# Nanobody recognition of a GFA family protein

The target is a GFA family protein from Vibrio rumoiensis.

Target sequence: MIQAQCHCGNIKLQLPKLTDTMTCCNCSICARYAALWGYYLQPEIEISVGEYGSRQYCRGDREILFHCCNQCGCVTHYSAIDVSPTSRVAVNYRMLEPQLIKELAIRYFDGANTFKVVEKVQFTGLL

Starting nanobody, numbered sequentially and not by an antibody scheme: DVQLQASGGGSVQAGGSLRLSCVASQNDIFDFGAGWYRQVPGSQRERVALIVDSSTDYAGSVEGRFTISRDNAKNSIYLQMNNLKPEDSAVYYCRAYVYRSYWGQGTQVTVSS

The two are predicted to dock like this:
């Protein structure tokens, strides 16, 4: 199992494996979060929320909820609005230790316009 | 605009096999999550199979009989359906899921006893 957490540790995620790549989307919300998404089925991961709780944000025309820590503000993952045992979840790979992800390729996805992967590059930790 | 086209449906006797295909108009669209759903008239669309990264998930009624796969070089996902039963008769829809869903037009599967 691989562990991820928000900066203060209030939200913790247990992952079965690293995904093959991580995705950087340029849509308006993903750009502002500066997130690197790894995709899982909901039952594959375990998420715990500590005493400070979490907050969710839903864009009006999207079918997903972004989750963030009430203490440190990290955006840790997003989930389906109607969570089911088979829902997709996206984990923000910035919540993993940088050395765990340093060899993963980043897929640059143009979610704002073309819905195409436009580039894949090695993650250097400087992005 | 993302367009998905499903094909491969048809009529088959119980115990037979079919392979459904779904082709996307854009590269890489199935990499973020994809699946097959089915619907009979008068019912809600139900999940059949999902694929996310390298993980798969199946409805209990089809587990062991159906297999979802993805071929990124062909911008396609597939559903191999073996040991078909009359209750598998439905319109089958493919889905690509990014931050919203894109659906194919459906392909009819009819299984006779």
């Amino acid at each position: 199992m691989i562990q991820a957490q928000c900066h203060c540790g209030n939200i913790k995620l247990q992952l079965p494996k690293l995904t093959d790549t991580m995705t950087c989307c340029n849509c308006s919300i993903c750009a502002r979060y500066a997130a690197l998404w790894g995709y899982y089925l909901q039952p594959e991961i375990e998420i715990s929320v500590g005493e400070y709780g979490s907050r969710q944000y839903c864009r009006g025309d999207r079918e997903i909820l972004f989750h963030c820590c009430n203490q440190c503000g990290c955006v840790t993952h997003y989930s389906a609005i109607d969570v089911s045992p088979t829902s997709r979840v996206a984990v923000n790979y910035r919540m993993l230790e940088p050395q765990l992800i340093k060899e993963l390729a980043i897929r640059y996805f143009d979610g704002a316009n073309t819905f195409k992967v436009v580039e894949k590059v090695q993650f250097t930790g400087l992005l | 605009d993302v367009q998905l086209q499903a094909s491969g449906g048809g009529s088959v006797q119980a115990g037979g096999s079919l392979r459904l295909s779904c082709v996307a108009s854009q590269n890489d669209i199935f990499d973020f999550g994809a699946g097959w759903y089915r619907q009979v008239p008068g019912s809600q669309r139900e999940r059949v199979a999902l694929i996310v990264d390298s993980s798969t998930d199946y409805a209990g009624s089809v587990e062991g009989r159906f297999t979802i796969s993805r071929d990124n070089a062909k911008n396609s996902i597939y559903l191999q359906m073996n040991n078909l039963k009359p209750e598998d008769s439905a319109v089958y829809y493919c889905r690509a899921y990014v931050y919203r869903s894109y659906w194919g037009q459906g392909t009819q599967v009819t299984v006779s006893s």

Every structure and outcome described here is a prediction, not an experimental result.

## CDR1 and the CDR2 turn

The first mutant changes the binder's phenylalanine 32 to tyrosine, and the target is predicted to find it a far looser partner. Phe32, in CDR1, lies against the target's Thr23, Tyr39, Arg107 and Phe109, while its backbone hydrogen bonds to the target's Arg88. The mutant has no reliable placement, perhaps because the added hydroxyl lacks room. The starting design stays.

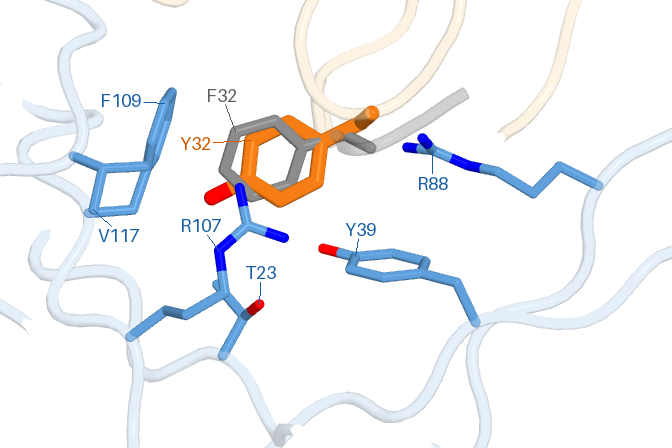
Phenylalanine 32 to tyrosine, with the old side chain gray, the new one orange, and the target's residues, including Tyr39, Arg107 and Phe109, blue. The close-ups each come from a single predicted structure, whose polar contacts are dashed; only those that persist from model to model count as bonds in the text.

Changing serine 55 to aspartate is predicted to weaken binding greatly. Ser55, in CDR2, hydrogen bonds to the target's Glu44. An aspartate would bring two negative charges together, a likely reason that no convincing complex emerges.

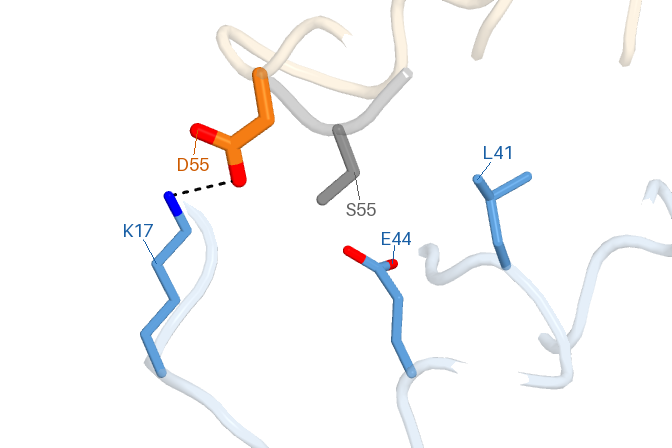
Serine 55 to aspartate, beside the target's Lys17, Leu41 and Glu44.

What phenylalanine 32 to isoleucine does to predicted binding is weaken it severely. The mutant's position on the target is uncertain. Isoleucine keeps the hydrophobic character, but it branches close to the backbone and may fit poorly where a flat ring lay against the target's Tyr39.

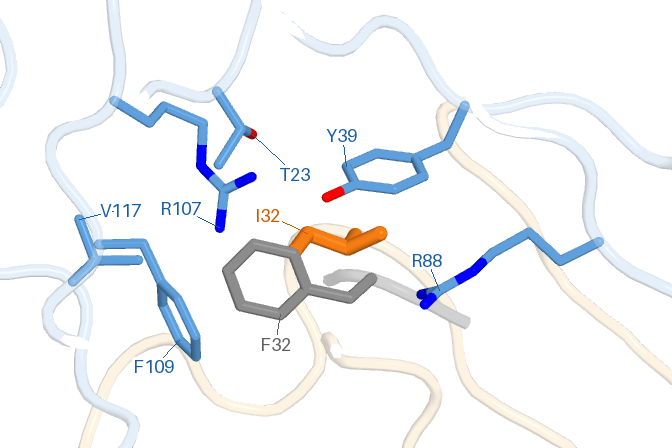
Phenylalanine 32 to isoleucine, among the target's Thr23, Tyr39, Arg107 and Phe109.

Under phenylalanine 32 to aspartate together with tyrosine 99 to leucine, modelled binding is far worse. The first edit puts a charge in place of the CDR1 ring, and the second removes a CDR3 ring that rests on the target's Arg62 and Ile64. No dependable structure results, and either edit could be responsible.

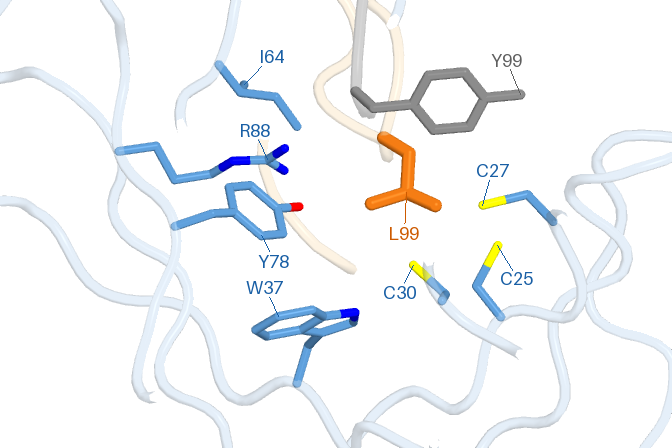
Tyrosine 99 to leucine, near the target's Cys25, Cys30, Ile64 and Tyr78.

The binder carrying asparagine 27 to aspartate and serine 55 to proline is predicted to fall far below the best design so far. Asn27 only grazes the target's Phe115. Proline cannot replace the hydrogen bond from Ser55 to the target's Glu44 and may distort the turn, but the mutant has no settled pose in which to check this.

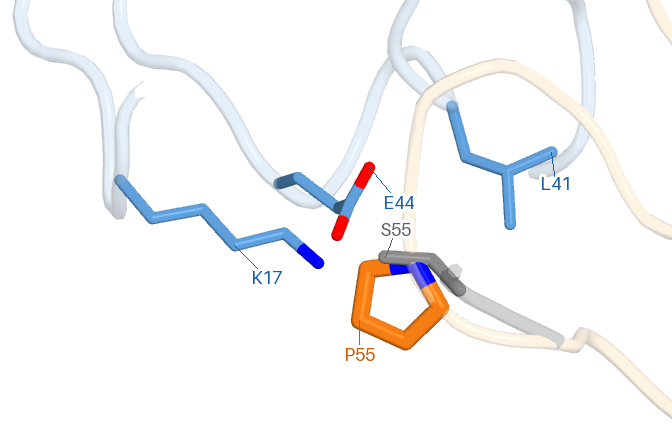
Serine 55 to proline, laid onto the earlier design's pose beside the target's Lys17, Leu41 and Glu44.

If isoleucine 29 to threonine and serine 101 to threonine are built into the binder, the target is expected to hold it far more loosely. Ile29 leans on the target's Phe115, whereas Ser101 scarcely reaches the target's Glu63. Lost hydrophobic contact at position 29 is a plausible cause, though the edits are not separated and the complex is uncertain. The starting design remains the best so far.

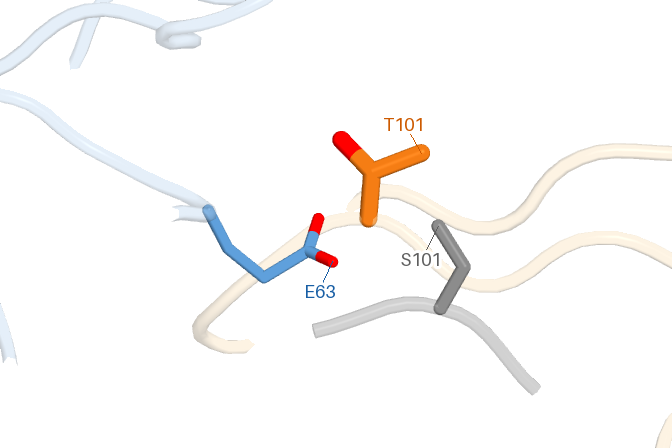
Serine 101 to threonine, next to the target's Glu63.

## CDR2 and CDR3 around the target's Leu41 and Arg88

In the calculations, leucine 50 to phenylalanine strengthens binding. Leu50, in CDR2, touches the target's Leu41 and Thr86, and the new ring keeps only Leu41. A broader hydrophobic face may cover that leucine better, although the contacts alone do not explain the gain. The edit is carried forward.

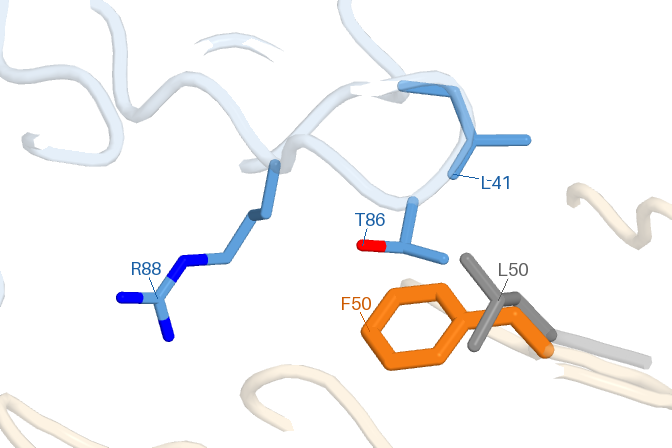
Leucine 50 to phenylalanine, with the target's Leu41, Thr86 and Arg88.

What serine 54 to tyrosine and aspartate 57 to methionine do to predicted binding is weaken it sharply. Ser54 hydrogen bonds to the target's Lys17, and Asp57 brushes the target's Leu41. Both replacements are bulkier and may crowd CDR2, but the mutant cannot be placed with confidence.

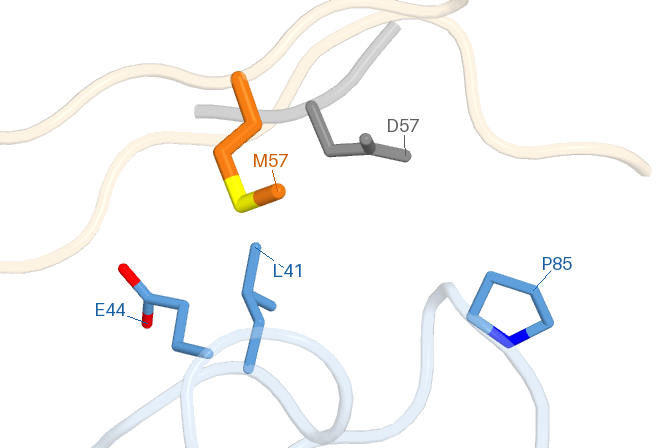
Aspartate 57 to methionine, near the target's Leu41, Glu44 and Pro85.

Under arginine 100 to proline, computed binding is much worse. Arg100, in CDR3, lies against the target's Glu63, and the mutant finds no clear pose. Proline removes a positive charge beside that acid and restricts the backbone, either of which could unsettle the loop.

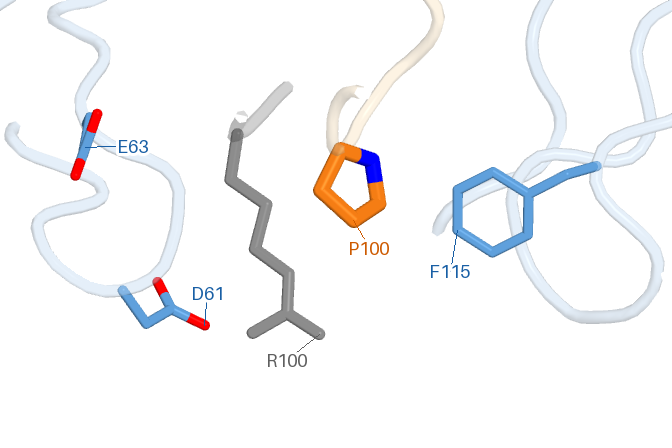
Arginine 100 to proline, with the target's Asp61, Glu63 and Phe115.

The mutant carrying serine 55 to isoleucine and tyrosine 97 to valine underperforms the best design so far in predicted binding. Ile55 touches the target's Lys17 and Glu44 but loses the hydrogen bond to Glu44. Val97 keeps its contacts with the target's Arg88, while hydrogen bonds from binder positions 97 and 101 to the target's Glu63 disappear. New packing by the binder's Asp53 and Asp57 apparently does not compensate.

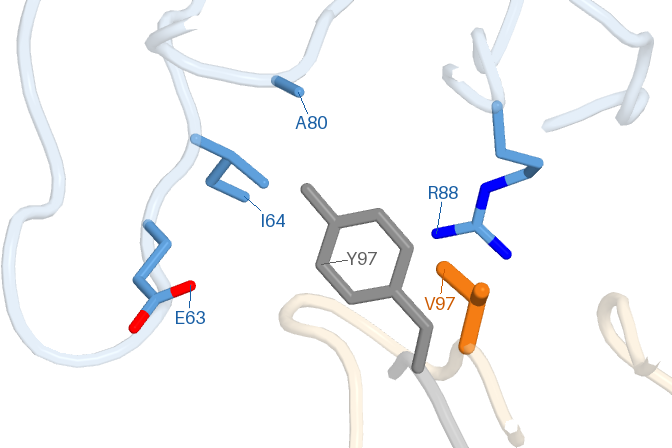
Tyrosine 97 to valine, among the target's Glu63, Ile64, Ala80 and Arg88.

If aspartate 28 to glycine and tyrosine 97 to aspartate are introduced, the target is predicted to find the binder a tighter partner. Position 28 trades contact with the target's Val117 for a backbone hydrogen bond to its Arg107. Asp97 loses tyrosine's bond to the target's Glu63 but keeps the backbone bond to its Arg88, whose charge may suit an acid. Elsewhere, Ile29 reaches the target's Phe109 and Asp53 forms a salt bridge with the target's Lys17. Neither edit can be credited alone, and both are carried forward.

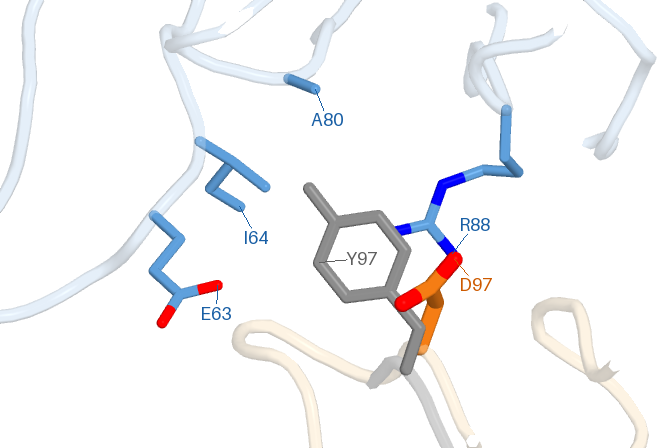
Tyrosine 97 to aspartate, among the target's Glu63, Ile64, Ala80 and Arg88.

Changing aspartate 57 to isoleucine is predicted to weaken binding. Asp57 only skims the target's Leu41 and Thr86, whereas isoleucine settles against Leu41. The binder's Gln26 gains a hydrogen bond to the target's Thr114, but its framework Arg47 loses one to the backbone of the target's Thr86. That loss may outweigh the added contacts, and Asp57 stays.

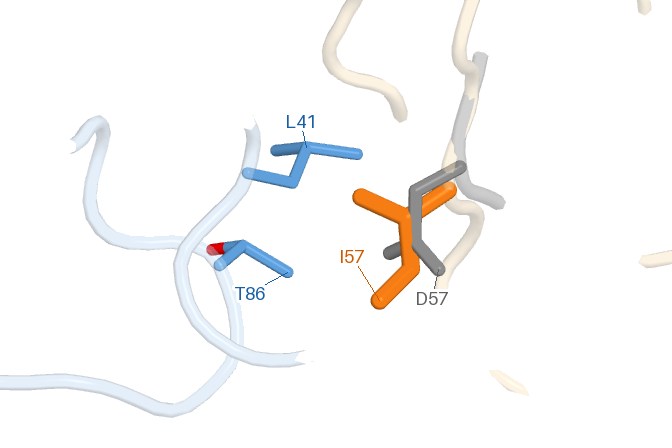
Aspartate 57 to isoleucine, beside the target's Leu41 and Thr86.

## The loops facing the target's Tyr39, Leu41 and Phe115

What phenylalanine 32 to serine does to predicted binding is strengthen it. Serine keeps the contact with the target's Tyr39 and the backbone bond to its Arg88, but gives up its Thr23, Arg107 and Phe109. The recently gained contacts of the binder's Ile29 and Asp53 also go, so the contacts do not explain the improvement. A small side chain may let the backbone sit comfortably where tyrosine and isoleucine do not, although those were tried before the edits at positions 28, 50 and 97. Ser32 is carried forward.

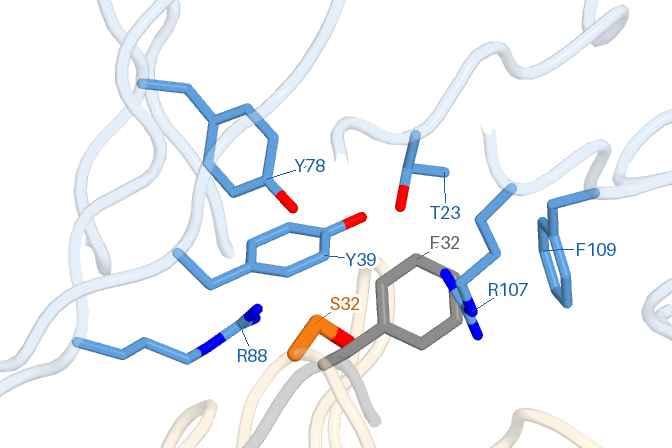
Phenylalanine 32 to serine, with the target's Thr23, Tyr39, Arg88, Arg107 and Phe109.

Under phenylalanine 50 to leucine, modelled binding is far worse. In the best design so far, Phe50 spans the target's Leu41 and Arg88. Leucine reaches only Leu41, and the binder's Ser55 loses its own contact with that residue. The ring thus appears to help seat CDR2 in this design.

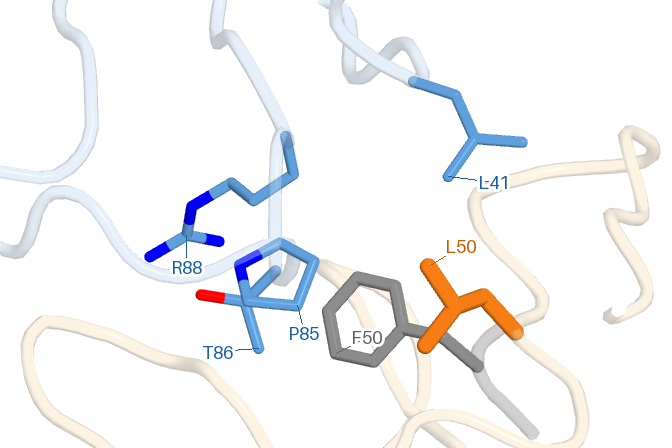
Phenylalanine 50 to leucine, with the target's Leu41, Pro85, Thr86 and Arg88.

The binder carrying tyrosine 99 to valine is expected to bind far less well than the best design so far. Tyr99 now nestles among the target's Cys25, Cys30, Arg62, Ile64 and Tyr78, and its main chain hydrogen bonds to that of the target's Glu63. Valine is probably too short to fill this space, and no reliable complex is found.

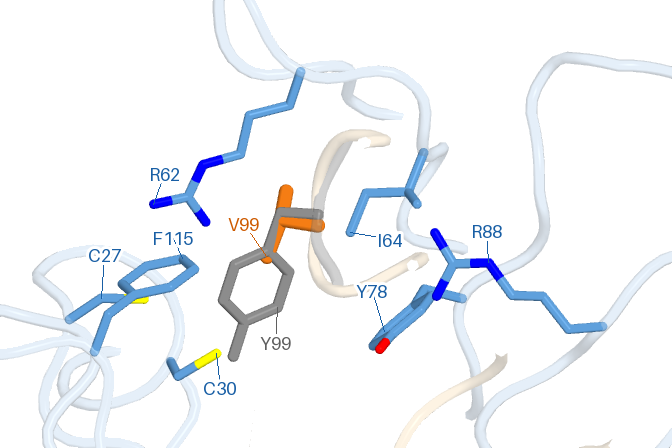
Tyrosine 99 to valine, laid onto the earlier design's pose among the target's Cys30, Arg62, Ile64 and Tyr78.

If tyrosine 102 to histidine is introduced, the target is predicted to find the binder an essentially unchanged partner. Either ring rests on the target's Phe115, which suggests some tolerance at this end of CDR3. Asp57 gains a hydrogen bond to the target's Thr86, while Val98 loses its backbone bond to the target's Arg88. Tyr102 is retained.

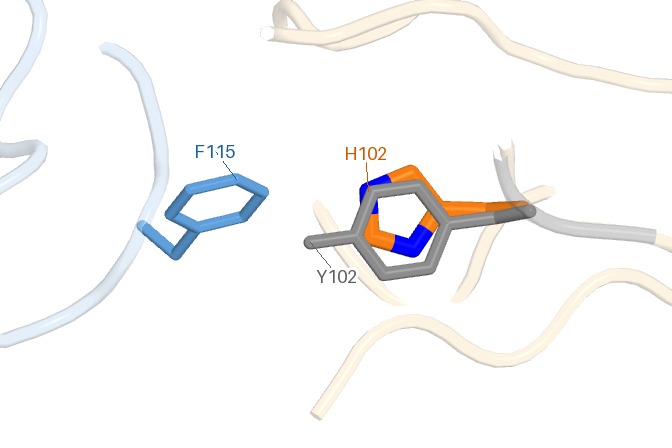
Tyrosine 102 to histidine, against the target's Phe115.

## From the CDR2 turn to the target's Phe109

In the calculations, serine 54 to leucine with aspartate 57 to histidine weakens binding greatly. Leucine cannot make the hydrogen bond from Ser54 to the target's Lys17, and histidine puts a ring where Asp57 hardly meets the target's Leu41. The pose is uncertain, and the share of each edit is unknown.

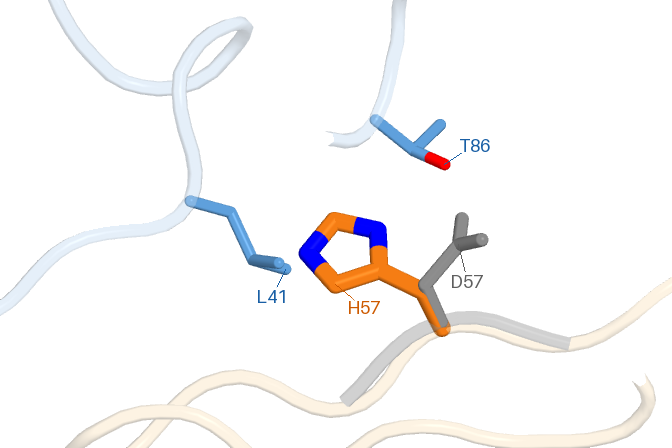
Aspartate 57 to histidine, laid onto the earlier design's pose beside the target's Leu41 and Thr86.

What phenylalanine 50 to leucine and serine 55 to arginine together do to predicted binding is strengthen it. Arg55 replaces serine's hydrogen bond to the target's Glu44 with a salt bridge, lies along the target's Lys17 and Tyr40, and hydrogen bonds to the backbone of its Tyr39. Leu50 touches the target's Leu41 and Thr86, and Ser54 switches from the target's Lys17 to its Asp20. Binder positions 50, 97 and 98 give up contacts with the target's Arg88.

Because Leu50 alone is strongly unfavorable in the same background, the gain can be assigned to arginine, probably through its reach and complementary charge. Both edits are carried forward.

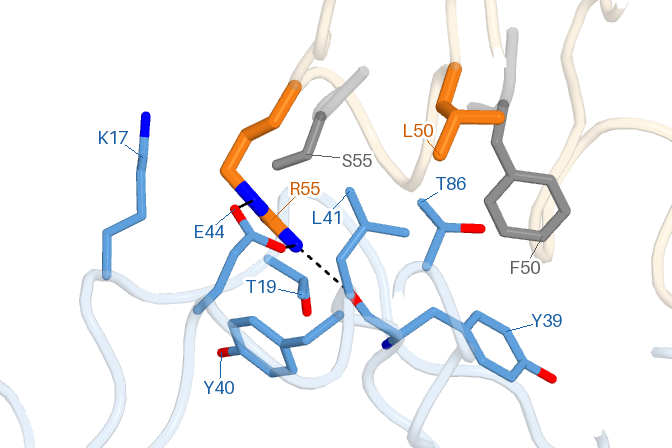
Serine 55 to arginine and phenylalanine 50 to leucine, with the target's Lys17, Tyr39, Tyr40, Leu41, Glu44 and Thr86.

Under serine 32 to phenylalanine and valine 98 to phenylalanine, computed binding is far worse. Phe32 regains the target's Thr23, Arg107 and Phe109. Phe98, like valine, touches the target's Phe109 and Phe115, and it adds a backbone bond to the target's Arg88. However, Gly28 loses its bond to the target's Arg107, and Gln26 and Tyr99 part from the target's Lys116 and Cys25, respectively. Two large rings on the same patch may displace their neighbors, and neither edit is kept.

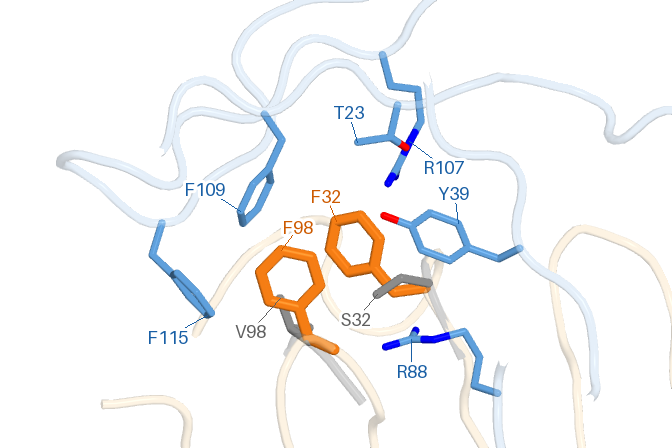
Serine 32 to phenylalanine and valine 98 to phenylalanine, with the target's Tyr39, Arg88, Arg107, Phe109 and Phe115.

## The whole interface

The best design overall carries aspartate 28 to glycine, phenylalanine 32 to serine, serine 55 to arginine and tyrosine 97 to aspartate, with position 50 back at leucine. It is predicted to bind far better than the starting design, and its interface is modelled with confidence.

Final sequence: DVQLQASGGGSVQAGGSLRLSCVASQNGIFDSGAGWYRQVPGSQRERVALIVDSRTDYAGSVEGRFTISRDNAKNSIYLQMNNLKPEDSAVYYCRADVYRSYWGQGTQVTVSS

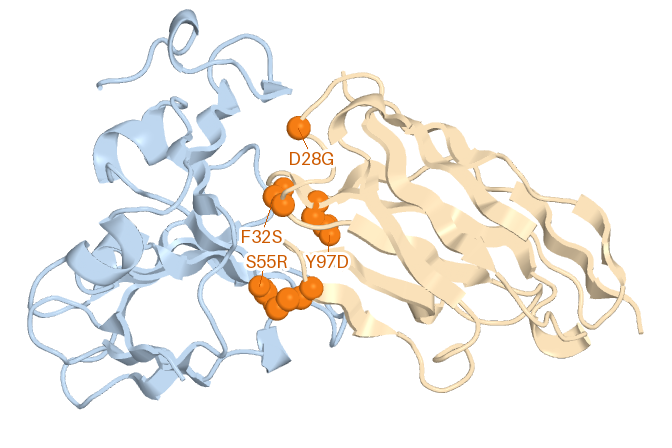
The final complex, with the target pale blue, the binder pale orange and the side chains that differ from the start as orange spheres.

In CDR2, the predictions favor a long, positive side chain at position 55 to meet the target's Glu44, and hydrophobic residues at 50 and 52 over its Leu41. Phenylalanine is preferred at 50 alongside Ser55, but is untested with Arg55. In CDR3, they favor a large aromatic residue at 99 against the target's Ile64 and Tyr78, with Arg100 beside its Glu63. The binder's Ile29 and Val98 give nonpolar cover to the target's Phe115.

The target's arginines are met largely by polar groups. Its Arg107 pairs with the binder's Asp31 and the backbone of Gly28, and its Arg88 with the backbones of the binder's Ser32 and Asp97. A small residue is favored at 32, while Gly28 and Asp97 are supported only as a pair.

The predictions disfavor an acid at binder position 55, tyrosine or isoleucine at 32, isoleucine at 57, valine at 99, proline at 100, and bulkier residues at 54 and 57 together. Added bulk is no dependable route to tighter predicted binding on this surface, which appears to reward matched charges and an uncrowded backbone.